# Fitting a nanobody to an archaeal nucleotidyltransferase domain

How can a binder grip a surface that mixes acids, bases, hydrophobic side chains and exposed backbone? Polar groups that give up water need new partners, hydrophobic groups need a close fit, and charges must suit their neighbors. Our target, a nucleotidyltransferase domain-containing protein from an Archaeoglobi archaeon, poses this problem for a 115-residue nanobody. All structures and changes in binding described here come from computation, not experiment.

Target sequence: MQENLSEVKKKAEVLKKELEAKGFRIASVYLYGSHARGNWLKTSDIDLIIISDDFEGLKFLRRLDVVNEIIWRKNLGNLEVLPLTASEVEKEESAVIRDAKKYWKRIL

Starting nanobody: QVQLQESGGGLVQAGGSLRLSCAASGSVSSRYSVTWYRQAPGKQREWVATMGFRGRLNYASSVEGRFTLSRDNAKNTVYLQMNSLKPEDTAVYYCNLFTADDDYWGQGTQVTVSS

Modelled complex:
């Protein structure tokens, strides 16, 4: 099965709607990593950054628990999601965030 | 420790109204969201409406325009005003309180809409 940008957008939209049902306002979703650089191998993980200021005050592990429960429950497969606030993305305190922003692509 | 109590359910004729309450007892943090779900017999739990962390209101398309969320901070209570009720609104309604530390669920309140 071939994954492309349209399939990634549909998966991201499902995840966004589920997070909205839990009360998170989603400001934006970005694709990064190999898929953002044009490598669309179906076996590669799809790397997403989801930005919401409603993550403020939630420890990173709790954010991951919420997102990964949705990924599992909605059968969203190979998504790897970083749930961050806008401030955390702007500060670039992680090498992963700094590298991601070099090639990332807004998809929602 | 937080406990949630739903109330306000009952039997009502189609076209009627009910107001559900989700009351929190105990210490509730200042940052939370409250979500109403419903579940009819033999069906999966369905999202109904959410009051988000900053007070933003979202509704499922099946209830938008008929249901309205509100809250009374003095009573630690969120209300779901349900107008123009239809038989397909018949379900057990549950509230969920999502906080920084944990999720809390009430026991549910039955809403039955007769034609």
């Amino acid at each position: 099965m071939q994954e492309n940008l349209s399939e990634v957008k549909k998966k991201a939209e499902v995840l966004k709607k589920e997070l909205e049902a839990k009360g998170f306002r989603i400001a934006s979703v970005y694709l990064y990593g190999s898929h953002a650089r044009g490598n669309w191998l179906k076996t590669s993980d799809i790397d997403l950054i989801i930005i919401s200021d409603d993550f403020e005050g939630l420890k990173f592990l709790r954010r991951l628990d919420v997102v990964n429960e949705i990924i599992w429950r909605k059968n969203l497969g190979n998504l790897e999601v970083l749930p961050l606030t806008a401030s955390e993305v702007e500060k670039e305190e992680s090498a992963v965030i700094r590298d991601a922003k070099k090639y990332w692509k807004r998809i929602l | 420790q937080v406990q949630l109590q739903e109330s306000g359910g009952g039997l009502v004729q189609a076209g009627g109204s009910l107001r559900l309450s989700c009351a929190a007892s105990g210490s509730v943090s200042s940052r939370y969201s409250v979500t109403w779900y419903r579940q009819a017999p033999g069906k999966q739990r369905e999202w109904v409406a959410t009051m988000g962390f900053r007070g933003r209101l979202n509704y499922a398309s099946s209830v938008e325009g008929r249901f309205t969320l509100s809250r009374d901070n003095a009573k630690n209570t969120v209300y779901l005003q349900m107008n123009s009720l239809k038989p397909e609104d018949t379900a057990v309604y549950y509230c969920n309180l999502f906080t920084a530390d944990d999720d809390y669920w009430g026991q549910g309140t039955q809403v039955t809409v007769s034609s």

Numbering runs sequentially along each chain rather than following an antibody scheme. At the start, the nanobody's CDR1 and CDR2 loops meet the target's Ala21–Arg25 and Asp53–Glu56 stretches, while CDR3 lies against target Phe24, Leu58, Arg62 and Val66. Replacements are always in the nanobody. Each mutant is compared with its parent, the best design up to that point.

## 1. What do Arg31→His, Thr50→Phe and Phe98→Tyr do together?

Prediction: Binding is much weaker, and the mutant has no reliable placement on the target. In the parent, Arg31 in CDR1 rests on target Glu56, Thr50 in CDR2 hydrogen-bonds to the backbone of target Ala21, and Phe98 in CDR3 packs against target Phe24, Leu58, Arg62 and Val66. Phe50 cannot make a side-chain hydrogen bond, and Tyr98 brings a hydroxyl to a largely hydrophobic patch, but neither can be singled out.

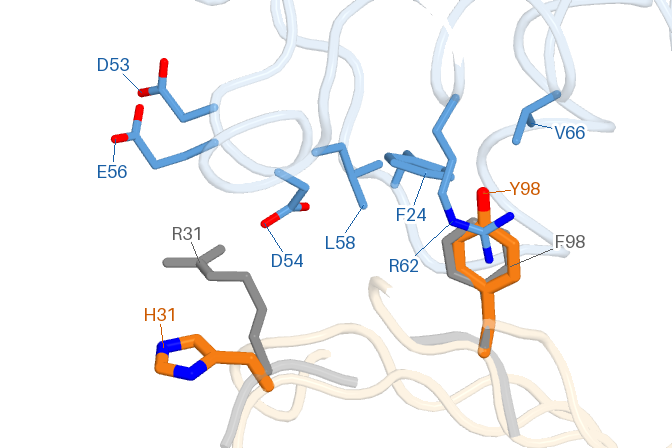
Phe98→Tyr and Arg31→His on the parent's pose near target Phe24, Glu56, Leu58 and Arg62, with old side chains gray, new ones orange and target residues blue. Only one of the repeated predictions is pictured each time, with dashes for its possible hydrogen bonds; the text counts only contacts that most of the models share.

## 2. How does Arg31→Thr fare with Arg54→Lys and Asp101→Asn?

Prediction: The mutant comes out behind. Thr31 loses the contact with target Glu56. In CDR2, Lys54 keeps neither arginine's salt bridge to target Asp54 nor its hydrogen bond to the target's Asp53 backbone. Position 101 in CDR3 only grazes target Arg62 either way. The nanobody's Tyr32 gains contacts with target Gly57 and Leu58, apparently too little to compensate.

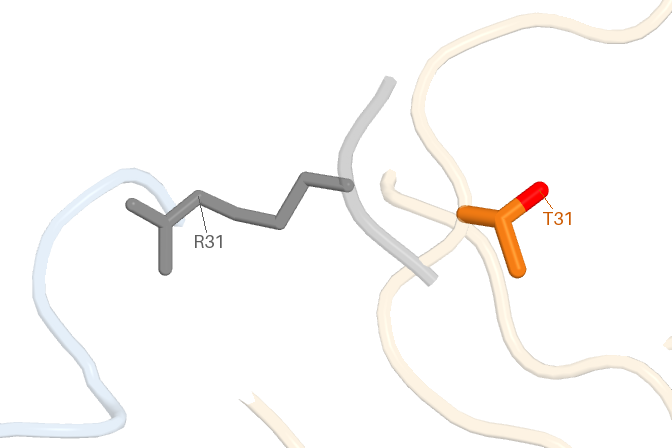
Arg31→Thr, with the parent laid onto the mutant's pose and no target residue near enough to draw.

## 3. What follows from Arg56→Asn and Asp102→Lys?

Prediction: Binding is stronger, and this mutant becomes the parent. Arg56 in CDR2 held its positive charge close to target Arg25. Neutral Asn56 packs against that arginine and hydrogen-bonds to the target's Gly23 backbone. In CDR3, position 102 loses its backbone hydrogen bond to target Arg62.

Elsewhere, the nanobody's framework Trp47 takes over a hydrogen bond to target Ala21 from Thr35, and its Arg54 now lies against target Arg25. Trading repulsion for a hydrogen bond at position 56 plausibly helps, though neither replacement is tested alone.

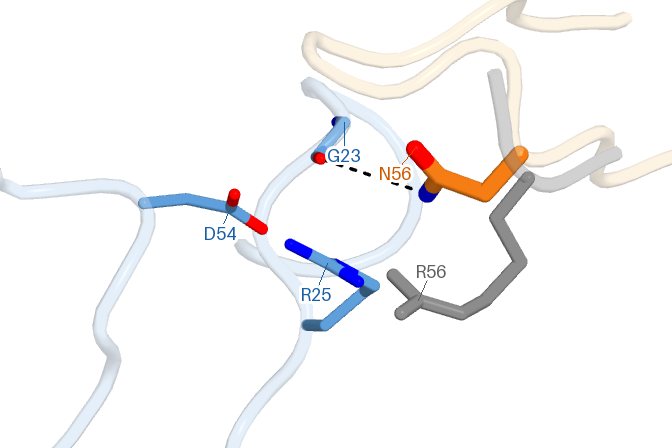
Arg56→Asn beside target Gly23, Arg25 and Asp54.

## 4. What happens with Thr35→Phe, Thr50→Tyr and Lys102→Tyr?

Prediction: The mutant scores far below the parent and finds no dependable binding position. Thr35 in CDR1 and Thr50 both face target Ala21, the first brushing it and the second bonding to its backbone. Aromatic rings may crowd this close approach. Lys102 had only slight contact with target Arg62, and its replacement's share in the loss is unknown.

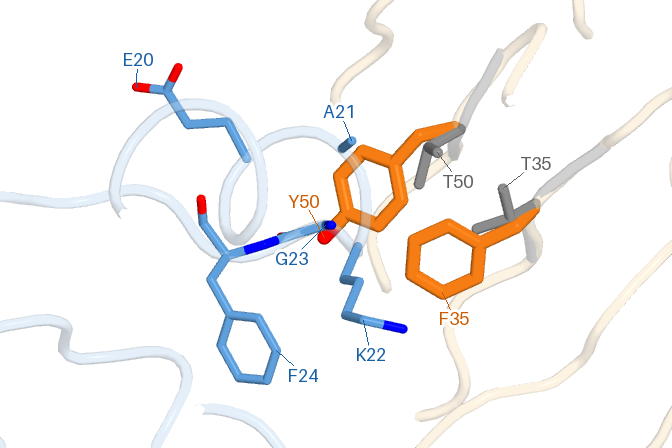
Thr50→Tyr and Thr35→Phe on the parent's pose, beside target Glu20 through Phe24.

## 5. What does Thr35→His do alone?

Prediction: It greatly destabilizes the complex, leaving the nanobody's placement uncertain. Thr35 makes only glancing contact with target Ala21, so lost contact hardly explains the result. More likely there is no room for a ring, which would also fit the mutant carrying Phe35.

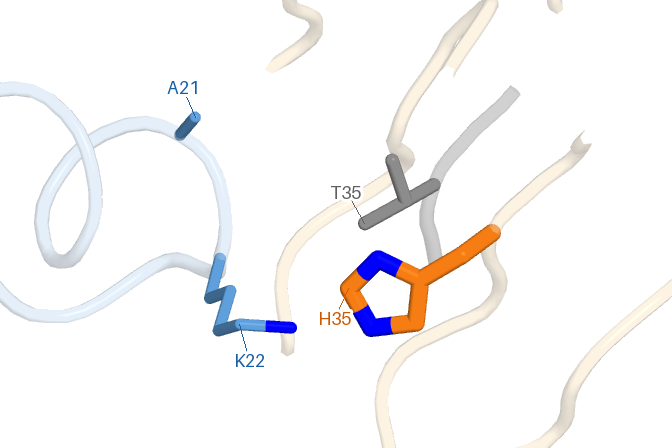
Thr35→His next to target Ala21 and Lys22.

## 6. What is the effect of Phe53→Met?

Prediction: Binding is sharply reduced. Phe53 in CDR2 spans target Gly23, Phe24 and Asp54, whereas Met53 reaches only Phe24. The nanobody also loses Ser33's hydrogen bond to the target's Lys22 backbone and Thr50's packing on target Ala21. A flat, rigid ring seems to support neighboring contacts in a way that a flexible hydrophobic chain does not.

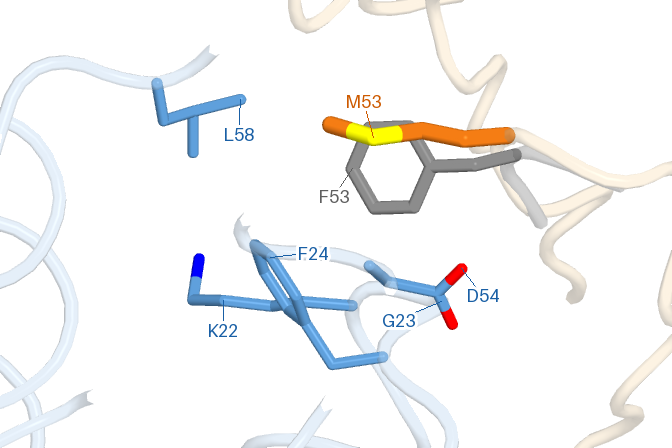
Phe53→Met among target Gly23, Phe24 and Asp54.

## 7. How does Asp101→Glu compare?

Prediction: Binding is essentially unchanged, and the parent stays. Both acids sit at the margin of target Arg62. The extra methylene keeps the charge and creates no salt bridge.

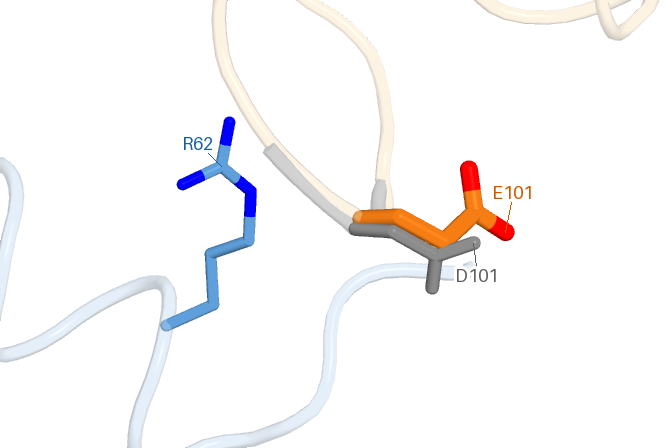
Asp101→Glu near target Arg62.

## 8. What comes of Ser33→Asn?

Prediction: The mutant falls far behind. Yet Asn33 in CDR1 hydrogen-bonds to the backbone of target Lys22 just as serine does, so the contacts do not explain the loss. The larger amide may fit poorly this close to the target's main chain.

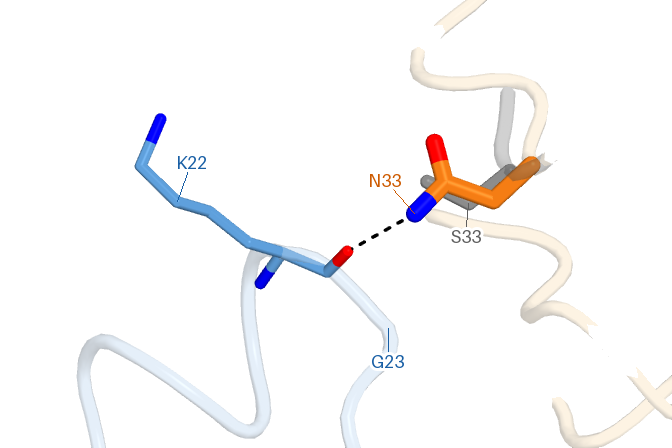
Ser33→Asn beside target Lys22 and Gly23.

## 9. How do Phe53→Tyr, Thr99→Asn and Asp103→Glu act together?

Prediction: The complex is strongly destabilized, with no convincing arrangement of the partners. In the parent, Phe53 covers target Gly23, Phe24 and Asp54, while CDR3 holds target Arg62 through Thr99's backbone and Asp103's salt bridge. Each replacement looks modest, but together they may disturb both regions.

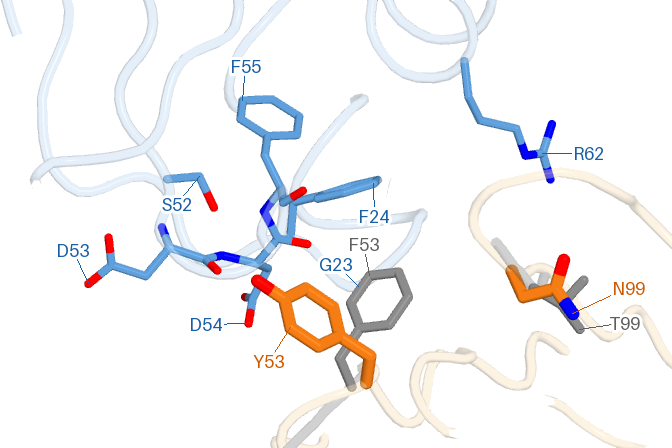
Phe53→Tyr and Thr99→Asn on the parent's pose, near target Gly23, Phe24, Asp54 and Arg62.

## 10. What does Phe53→Tyr do by itself?

Prediction: Binding is weaker. Tyr53 still touches target Asp54 but leaves Gly23 and Phe24, and the nanobody's Ser33 loses its bond to target Lys22. Its Arg31 gains contacts with target Asp54 and Leu58 without making up the difference. The added hydroxyl probably displaces the ring. The loss is milder than in mutant 9, suggesting that the CDR3 replacements add a cost there.

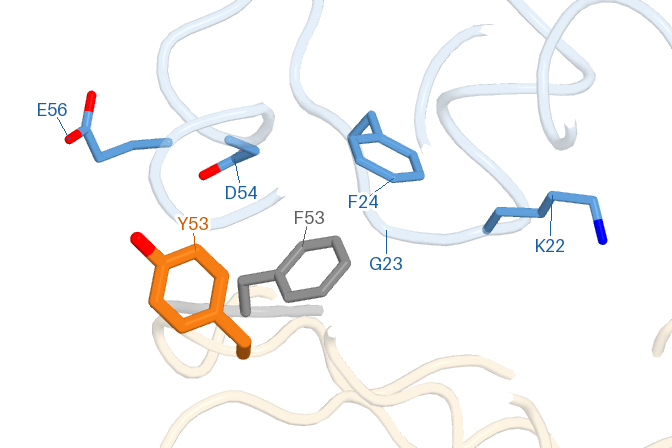
Phe53→Tyr among target Gly23, Phe24, Asp54 and Glu56.

## 11. What changes with Arg31→Ser?

Prediction: The mutant scores about level with the parent and is not kept. In this parent, Arg31 only skims target Glu56 and Gly57, and serine makes no lasting contact. The long, charged side chain appears to contribute little here.

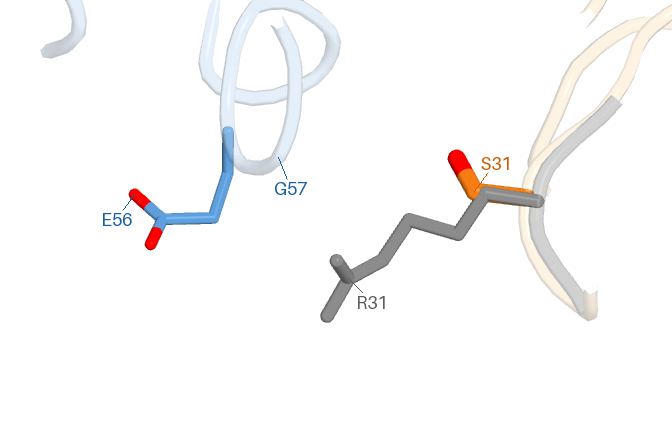
Arg31→Ser near target Glu56 and Gly57.

## 12. What results from Arg54→Asp, Asn56→Ser and Phe98→Trp?

Prediction: Binding is greatly reduced, and no trustworthy pose emerges. Arg54 and Asn56 both lay against target Arg25. An acid at position 54 might suit that arginine, but the target's Asp53 and Asp54 are also nearby. Serine may be too short to keep Asn56's bond to target Gly23, and tryptophan too large for Phe98's place against target Phe24 and Val66. These effects cannot be separated.

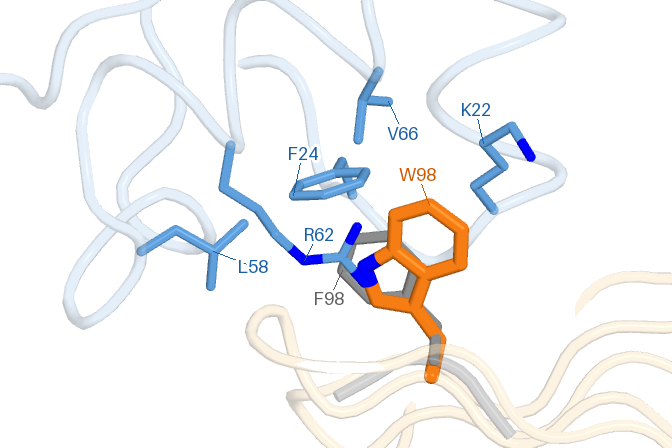
Phe98→Trp on the parent's pose, among target Phe24, Leu58, Arg62 and Val66.

## 13. What does Phe98→Leu do?

Prediction: Binding is improved, and Leu98 passes into the new parent. Leucine keeps the contact with target Phe24 and adds Lys22, but gives up Leu58, Arg62 and Val66. A backbone hydrogen bond to target Arg62 shifts from the nanobody's Ala100 to Lys102, and its Asn58 loses a bond to target Glu20.

The contacts alone do not account for the gain. A smaller hydrophobic side chain may seat more comfortably, consistent with the poor showing of the combinations containing Tyr98 or Trp98.

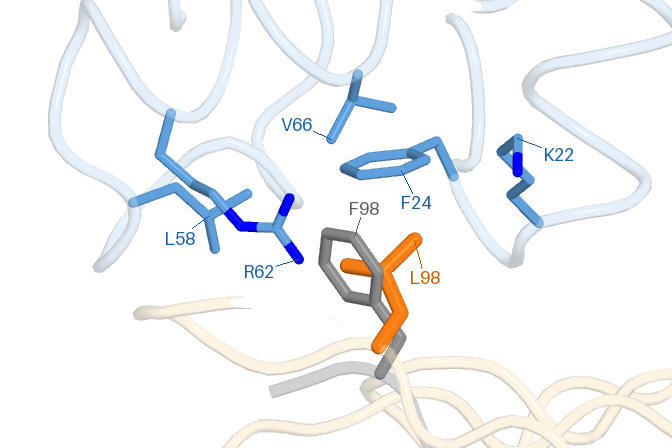
Phe98→Leu among target Lys22, Phe24, Leu58, Arg62 and Val66.

## 14. How does Phe53→Leu fare with Asp101→Leu?

Prediction: The pair comes out far behind, without a well-defined complex. Leu53 lacks the flat face that covered target Gly23, Phe24 and Asp54, and Leu101 removes an acid at the fringe of target Arg62. The methionine and tyrosine results make position 53 the likelier cause, though this pair does not isolate it.

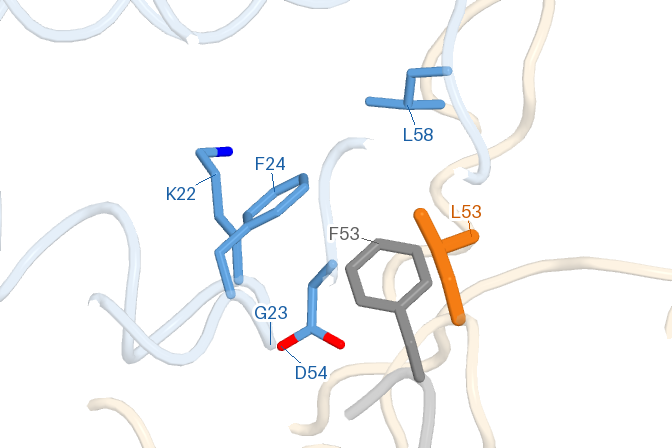
Phe53→Leu on the parent's pose, near target Gly23, Phe24 and Asp54.

## 15. What is the effect of Thr50→Ile?

Prediction: The mutant scores below the parent. Isoleucine still packs on target Ala21 but loses threonine's hydrogen bond to that backbone and its contact with target Lys22. The nanobody's Ser33 and Trp47 also lose their bonds to this stretch, while new ones form to target Glu18, Lys22 and Asp54. Together with the Phe50 and Tyr50 combinations, this suggests a need for a small side chain with a hydroxyl.

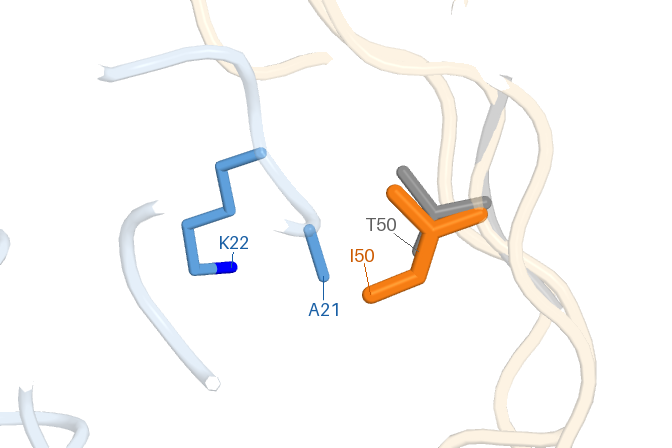
Thr50→Ile beside target Ala21 and Lys22, with the parent laid onto the mutant's pose.

## 16. What do Ser29→Pro, Arg31→Tyr and Arg54→Ser do together?

Prediction: They stabilize the complex, and all are carried forward. In this parent, Arg31 packs on target Glu56 and bonds to its backbone. Tyr31 instead bonds to the target's Asp54 backbone and lies against Gly57 and Leu58. Ser54 hydrogen-bonds to target Arg25, where Arg54 had brought a like charge, and the nanobody's Leu98 now reaches target Val66.

Position 29 in CDR1 stays clear of the target, although proline may stiffen the loop. Added packing and reduced repulsion are both plausible causes, and no single replacement can take the credit.

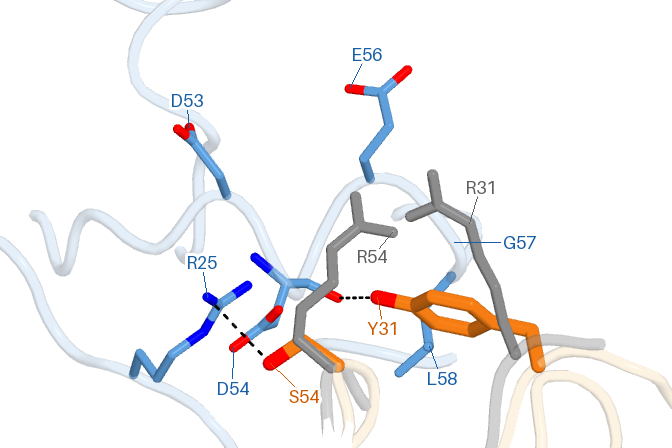
Arg31→Tyr and Arg54→Ser near target Arg25, Asp54, Gly57 and Leu58.

## 17. What follows from Tyr31→Met, Gly52→Ala and Phe53→Ser?

Prediction: Binding is far weaker, with no credible pose, so the parent stays. Met31 removes the ring that lay on target Gly57 and Leu58, and Ser53 removes the one on target Gly23 and Phe24. Ala52 adds a methyl where CDR2 passes close to target Gly23. Any of these could contribute.

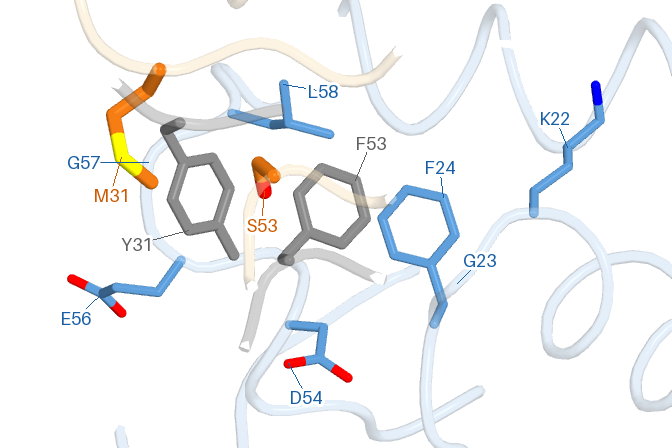
Phe53→Ser and Tyr31→Met near target Gly23, Phe24, Asp54, Gly57 and Leu58.

## What this target wants from a binder

The best design is mutant 16, whose predicted binding is far stronger than the starting nanobody's and whose interface is modelled with confidence. It carries Ser29→Pro, Arg31→Tyr, Arg54→Ser, Arg56→Asn, Phe98→Leu and Asp102→Lys.

Final nanobody: QVQLQESGGGLVQAGGSLRLSCAASGSVPSYYSVTWYRQAPGKQREWVATMGFSGNLNYASSVEGRFTLSRDNAKNTVYLQMNSLKPEDTAVYYCNLLTADKDYWGQGTQVTVSS

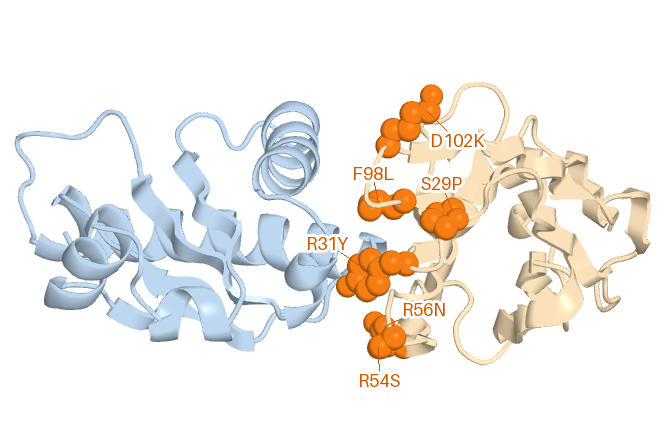
The final complex, with the target pale blue, the nanobody pale orange and side chains that differ from the start as orange spheres.

The predictions favor close hydrogen bonding to the target's Ala21–Gly23 backbone, where a helix gives way to a loop. The nanobody's Ser33, Trp47, Thr50 and Asn56 supply it, and positions 33, 35 and 50 do best with small, hydroxyl-bearing side chains.

Around target Phe24, they favor phenylalanine at nanobody position 53 and the more compact leucine at 98. Tyr31 extends the packing to target Gly57 and Leu58, and neutral, polar Ser54 and Asn56 suit target Arg25, although these three were introduced only in combinations. CDR3 holds target Arg62 through Asp103's salt bridge and the backbone of Thr99 and Lys102.

The predictions argue against enlarging nanobody positions 33, 35 or 50, replacing Phe53 even with a close relative, and probably against bulkier rings at 98 or positive charge beside target Arg25.